# Mutating a minibinder against an Activator of Hsp90 ATPase homologue

The target was the Activator of Hsp90 ATPase homologue 1/2-like C-terminal domain-containing protein from Intrasporangiaceae.

Target sequence: MSEQLTQVLGRIERDGDDPGALAIVFDRHYATSPEDLWQACTDPDRLARWFAPVAGDLRPGGEFAIHFDDGDVPRCRVVRCEPPHRLVWEWPIREAPTVVTVEVSADGEGSRLVLRHARLTDGQVAGYAAGWDTYVRALDAHVDGTPAPDWGITWSALHELYAAAAT

Starting binder sequence: KLKDKLSGVFTNDDDLSLEELEELQENIIEAFEEYLEKLIKVIESEDYDEKEAEHYIIILETIYPLIKQNIKKIKKKQ

Predicted complex (target, then binder):
């Protein structure tokens, strides 16, 4: 078994400029360099291993698709890409433009990921929080070179927690 | 019941008073105890379901670090 992972739970926050909107935030340490973490979060070959296959134009203003295992294929748009630190992209959900921000920085001898998914509704936060939490755990496994946990079991357990805690 | 115990656990708690942190801690511990009881029942069942056990194990492993973090926050405010 790899070193005991320090789990940092996602937080659900009010979007500061839109009181009806919520955001999900993950702030995690990874035992890898910031350059490697940035590549894991932005290179389609890496994303396919822990997140999902992506296809399309990944440059600023470009449109790309995410091919989730359940058959959902959202069409997203890159808003900003500032290598090696920051990626911002739009994810239309039910025609609403939610926004994902990925920030990577050095953290001691490792790296730090701050992932924020904003402009979500009350009905969306538990499921998306559980999904992201499952994916960031898969990212831990990807970085460590170990098998990812079972996605369905992990999401189901985490969804129960986030759904119970969402208020 | 369980919803009441976990209410607010995933929000930013920087503004919580000592009393609010202590109440949150008690609620998280109670939720932990309930999930532990659920896991024990699954393990003792004649129809042992490994996936159901894993479900509760993941929940317990997720809650435990919150308990540890809250202990530190409570001590800092005392």
């Amino acid at each position: 078994m790899s070193e005991q992972l320090t789990q940092v739970l996602g937080r659900i926050e009010r979007d500061g400029d839109d009181p009806g909107a919520l955001a999900i935030v993950f702030d995690r340490h990874y035992a890898t360099s910031p350059e490697d973490l940035w590549q894991a979060c932005t290179d389609p070959d890496r994303l396919a291993r822990w997140f999902a296959p992506v296809a399309g134009d990944l440059r600023p203003g470009g449109e790309f698709a995410i091919h989730f295992d359940d058959g959902d294929v959202p069409r997203c748009r890159v808003v900003r890409c500032e290598p090696p630190h920051r990626l911002v992209w739009e994810w239309p959900i039910r025609e609403a433009p939610t926004v994902v921000t990925v920030e990577v920085s050095a953290d001691g001898e490792g790296s730090r990921l701050v992932l924020r998914h904003a402009r979500l509704t009350d009905g969306q936060v538990a499921g998306y929080a559980a999904g992201w939490d499952t994916y960031v755990r898969a990212l831990d496994a990807h970085v460590d070179g170990t098998p990812a946990p079972d996605w369905g079991i992990t999401w189901s357990a985490l969804h129960e927690l986030y759904a119970a805690a969402a208020t | 019941k369980l919803k009441d115990k976990l209410s607010g656990v995933f929000t930013n708690d920087d503004d919580l008073s000592l009393e609010e942190l202590e109440e949150l801690q008690e609620n998280i511990i109670e939720a932990f105890e309930e999930y532990l009881e659920k896991l024990i029942k699954v393990i003792e069942s004649e129809d042992y379901d490994e996936k159901e056990a894993e479900h509760y194990i993941i929940i317990l492993e997720t809650i435990y670090p919150l308990i540890k973090q809250n202990i530190k926050k409570i001590k800092k405010k005392q």

Every structure and outcome here reflects how a prediction model saw the interface, and none was measured in a lab.

## The binder's third helix and its surroundings

The first mutant, I58L in the binder's third helix, was predicted to bind more weakly than the starting design. I58 had rested against target I153, T154 and A157, and leucine kept T154 and A157 but lost I153. Since the two side chains are equal in size, shape was the likely cause: isoleucine branches closer to the backbone. The starting design remained the parent.

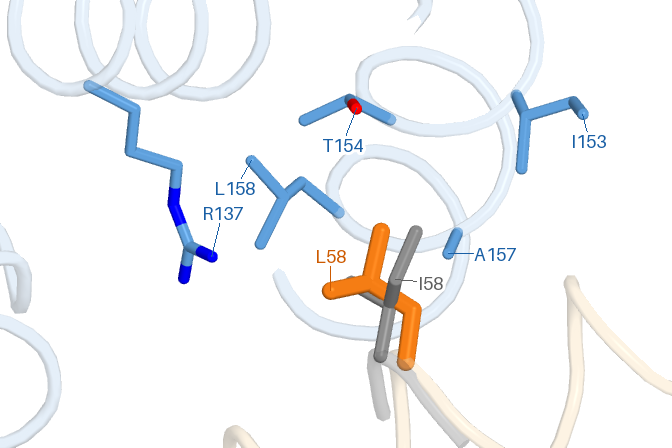
I58L near target R137, I153, T154, A157 and L158, with the old side chain gray, the new one orange and target residues blue. Throughout, dashed lines are the polar contacts of just the one model drawn; only those that persist from model to model count as bonds in the text.

I58F, at the same position, was computed to be unfavorable. The ring touched target T154, A157 and L158, but again not I153. Binder K51 also lost target I153, binder I59 lost target L161, and binder T62 lost its hydrogen bond to target R137. The bulkier side chain may have disturbed how the helix sat, and I58 stayed.

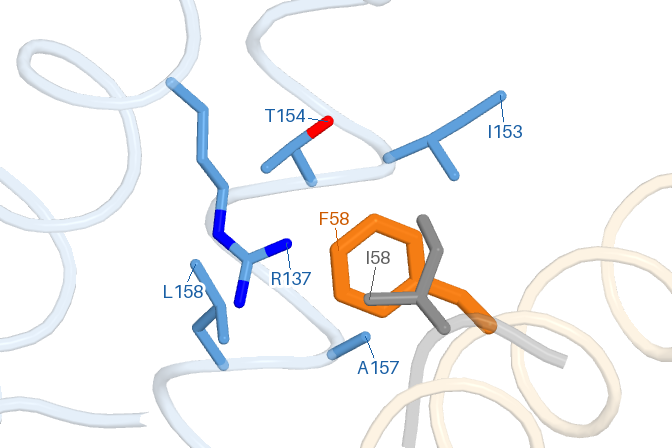
I58F with target R137, I153, T154, A157 and L158.

In the first helix, L6I left predicted binding about the same and was not kept. Leucine had lain against target A164 and A165, whereas isoleucine only grazed L161. Elsewhere, binder P65 met target V8. The original leucine contacts were apparently not essential.

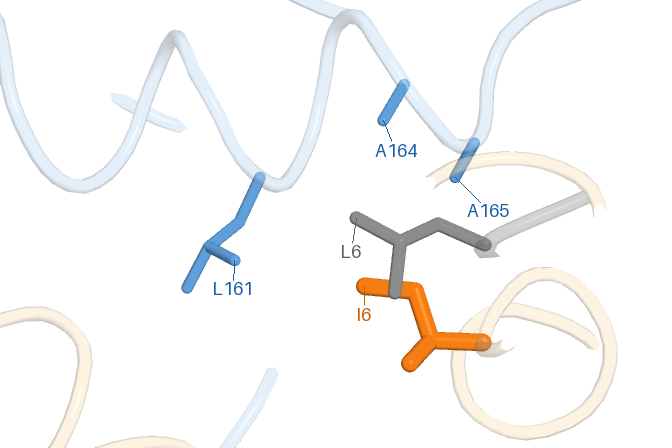
L6I beside target L161, A164 and A165.

K51V, early in the third helix, was computed to be neutral, so the parent stood. Valine touched target I153 just as lysine had, suggesting that this contact did not depend on a positive charge.

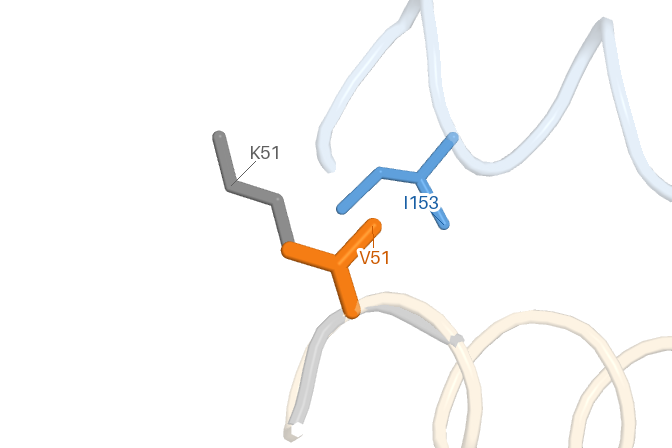
K51V next to target I153.

By the model, I59V in the middle of that helix was less likely to bind, and it was dropped. Isoleucine had spanned target A157, E160 and L161. Valine, one carbon smaller, no longer reached E160, although binder L2 gained a contact with target A164. The smaller side chain probably left this patch underfilled.

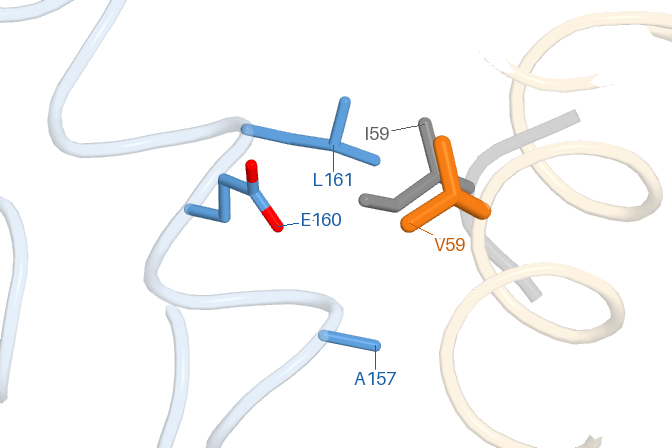
I59V with target A157, E160 and L161.

Farther along the helix, L66F made no real difference to predicted binding and was set aside. Both side chains leaned on target L9, and binder L6 picked up target L161. There seemed to be room for a ring, but no advantage in having one.

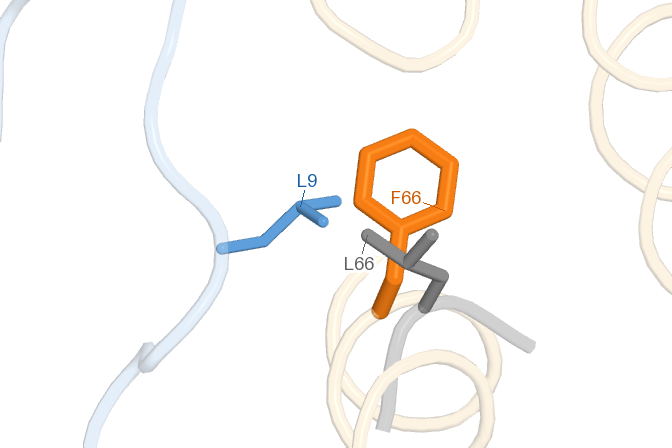
L66F beside target L9.

The K51Q mutant was about as likely to bind as the parent, by the model. Glutamine preserved the contact with target I153, so a polar side chain appeared to serve as well as a charged or nonpolar one. Lysine was retained.

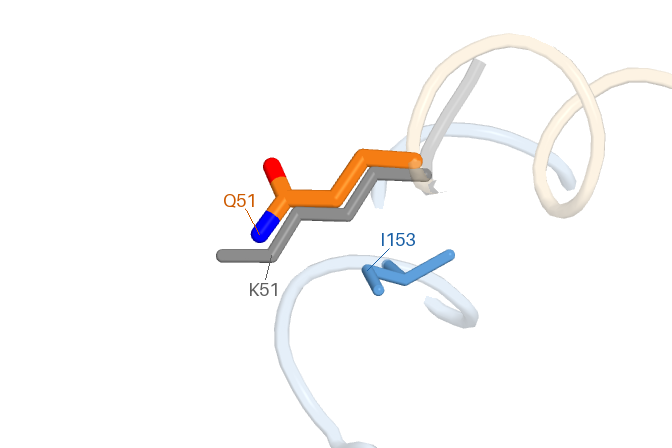
K51Q next to target I153.

## Around the target helix bearing I153 and E160

K38E, in the binder's second helix, was computed to have little effect and was not adopted. Neither residue made a lasting contact with the target, which may be why the charge reversal was tolerated. Elsewhere, binder S7 gained a hydrogen bond to the backbone of target T167, while binder H55 lost touch with target S156.

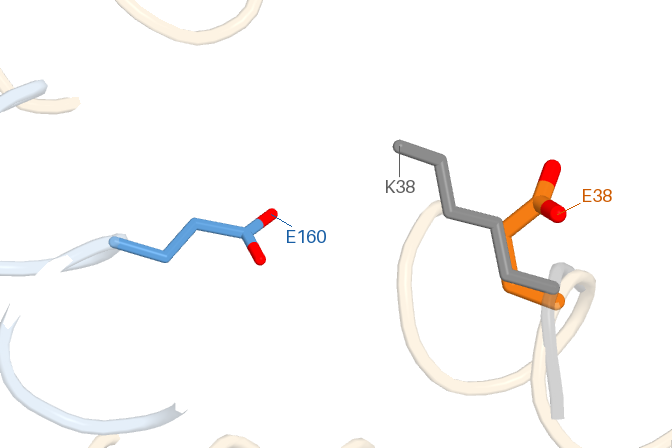
K38E with target E160.

The next mutant combined V9A, in the loop after the first helix, with I59H, and was predicted to bind far more weakly. Binder residue 9 only brushed target A165 either way. H59 still touched target A157 and L161, and it hydrogen-bonded to E160 and the A157 backbone. However, binder Y35 lost both its hydrogen bond and its packing with target E160, and met L161 instead.

New contacts from binder S7 to target T167 and binder N12 to target R11 did not rescue the pair, which was discarded. A polar ring in a largely nonpolar site, competing with Y35 for E160, was a plausible cause, though V9A was never tested separately.

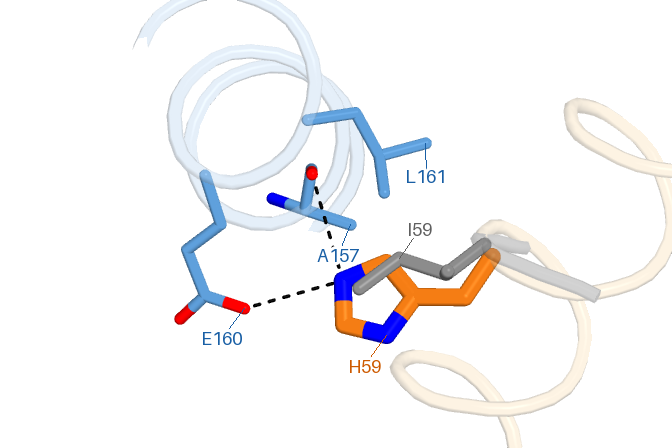
I59H among target A157, E160 and L161.

Together, E54Q and P65A in the third helix were computed to be favorable. Q54 touched target I153 as glutamate had. A65 reached target V8, where proline had made no stable contact, and binder K72 gained a contact with target L5. Replacing a helical proline restores a backbone hydrogen bond donor and may have let the helix settle, while E54Q removed a negative charge. Neither could be credited alone, and both went into the new parent.

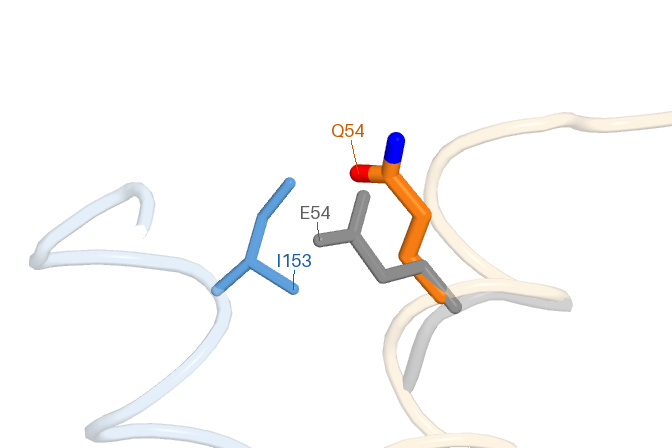
E54Q beside target I153.

On that parent, K51N left predicted binding essentially unchanged and was not carried forward. Asparagine kept the contact with target I153, as valine and glutamine had, again pointing to a permissive position.

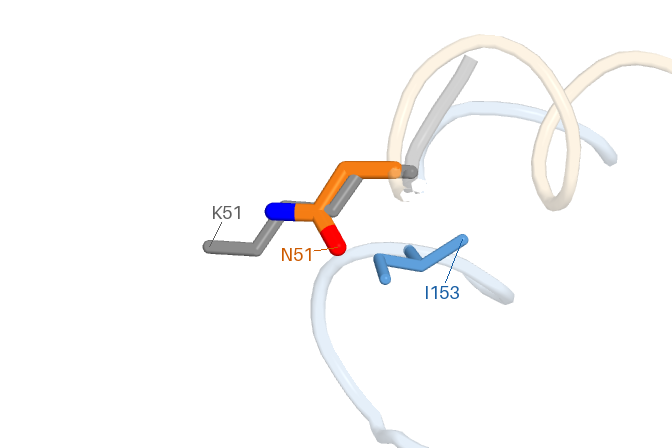
K51N next to target I153.

I59M came out level with the parent in the model, so isoleucine stayed. Methionine covered the same target residues, A157, E160 and L161, consistent with a need for a sufficiently large nonpolar side chain. Binder S7 and G8 gained hydrogen bonds to the target backbone at T167 and A165, respectively, and binder T62 reached target L158. Meanwhile, binder A65 and K72 lost their contacts with target V8 and L5.

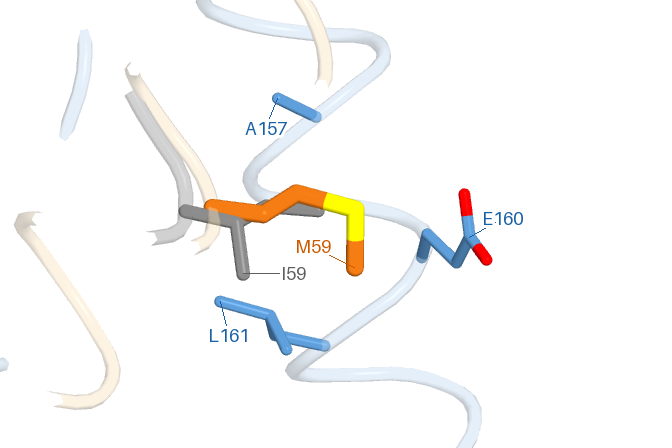
I59M with target A157, E160 and L161.

## The binder's loop and the helical contacts

L16F, in the loop between the first two helices, was predicted to bind more tightly and joined the parent. Neither leucine nor phenylalanine made sustained contact with the target, but binder K72 gained a salt bridge with target E3. The effect may have passed through the binder's own packing, since local interface contacts did not explain it.

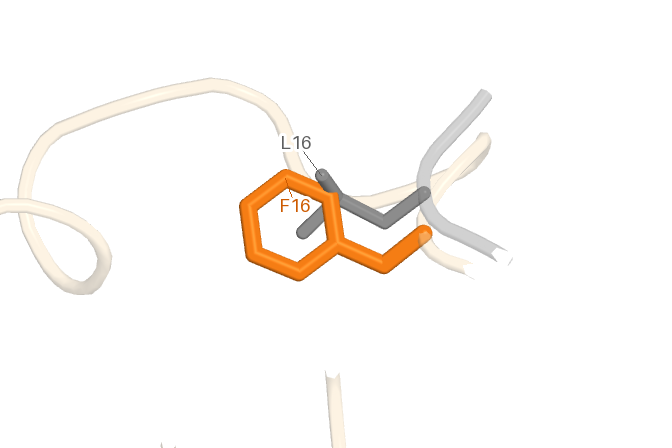
L16F, with no target residue close enough to be drawn.

Pairing I59R with A65V in the third helix made the design far less likely to bind, by the model. Arginine retained the contacts with target A157, E160 and L161, adding a salt bridge to E160 and a hydrogen bond to the A157 backbone. Yet binder H55 lost its own hydrogen bond to E160. V65 touched target Q7 and L9 instead of V8, and binder L66 and Q69 also lost V8.

Gains elsewhere, including binder Y35 against target L161, did not compensate, and neither mutation was kept. Burying a large charged group may have cost more than the salt bridge returned. Valine also suits helices less well than alanine, so either mutation could have contributed.

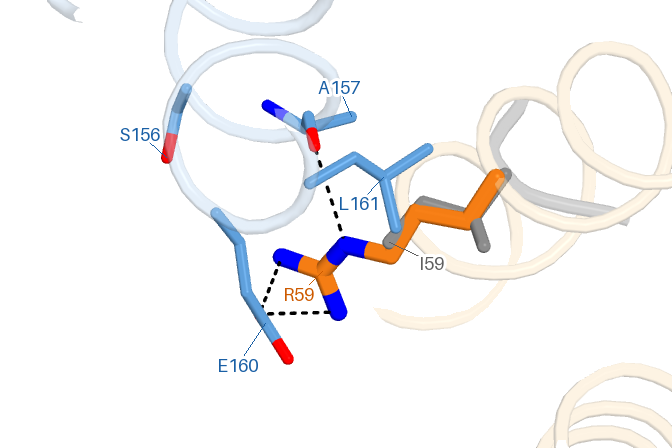
I59R among target S156, A157, E160 and L161.

For K3Y, in the first helix, the computed outcome was neutral and the parent stood. Lysine had touched target A164 and T167, while tyrosine touched only A164. The salt bridge from binder K72 to target E3 also disappeared, which cautioned against attributing the L16F gain to that bridge alone.

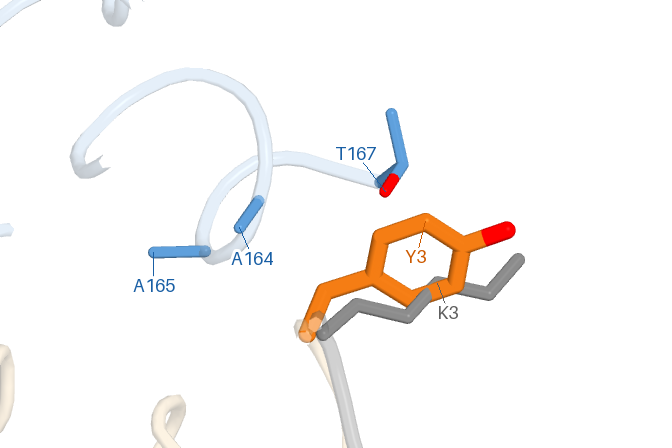
K3Y near target A164, A165 and T167.

The loop mutation D13T was computed to be favorable and was kept. Neither aspartate nor threonine held a steady contact with the target. Elsewhere, binder L6 met target A165, binder G8 formed a backbone-to-backbone hydrogen bond with A165, and binder I58 reached target L158. Binder F10 lost target L9, and binder A65 and L66 lost target V8. A change in loop shape or charge may have reseated the binder, but these mixed changes did not establish a cause.

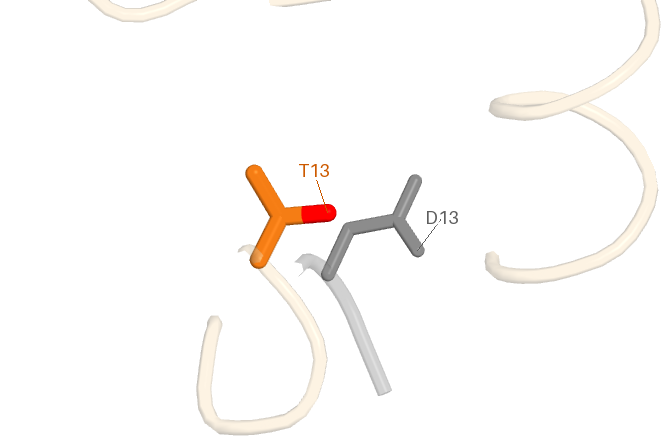
D13T, with no target residue near enough to be shown.

## The interface as a whole

The best design carried D13T, L16F, E54Q and P65A. It was far more likely to bind than the starting design, by the model, and its interface was predicted with confidence.

Final binder sequence: KLKDKLSGVFTNTDDFSLEELEELQENIIEAFEEYLEKLIKVIESEDYDEKEAQHYIIILETIYALIKQNIKKIKKKQ

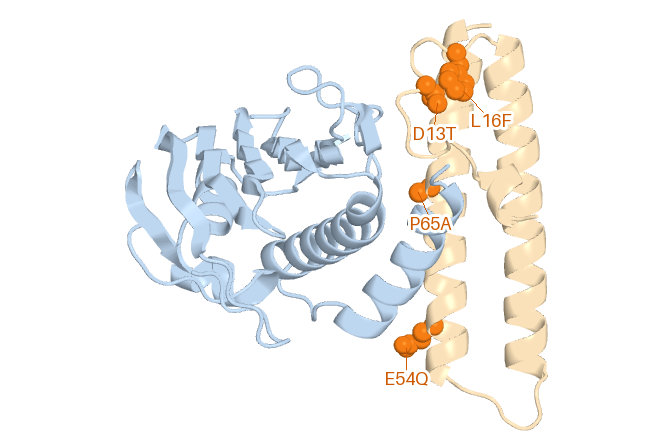
The whole final complex, with the target pale blue, the binder pale orange and side chains that differ from the start as orange spheres.

The predictions favored a binder whose third helix laid closely fitting nonpolar side chains along the target helix from I153 to L161. Binder position 58 did better with isoleucine than with leucine or phenylalanine, and position 59 did best with isoleucine or methionine. Around them, binder Y35 and H55 hydrogen-bonded to target E160, binder T62 hydrogen-bonded to target R137, and binder I63 touched target L161. Binder F10 lay against target L161, Y162 and A165 and paired its backbone with target I12. These supporting residues were never mutated, so their preferences remained untested.

The model was tolerant of the substitutions tried at binder positions 3, 6, 38, 51 and 66. Its gains came from Q54 together with A65, and from T13 and F16 in the loop, outside the direct contacts. It favored avoiding a smaller side chain at position 59, and probably histidine or arginine there too: each was tried only alongside another mutation, but both mutants were predicted to bind far more weakly despite their new polar bonds.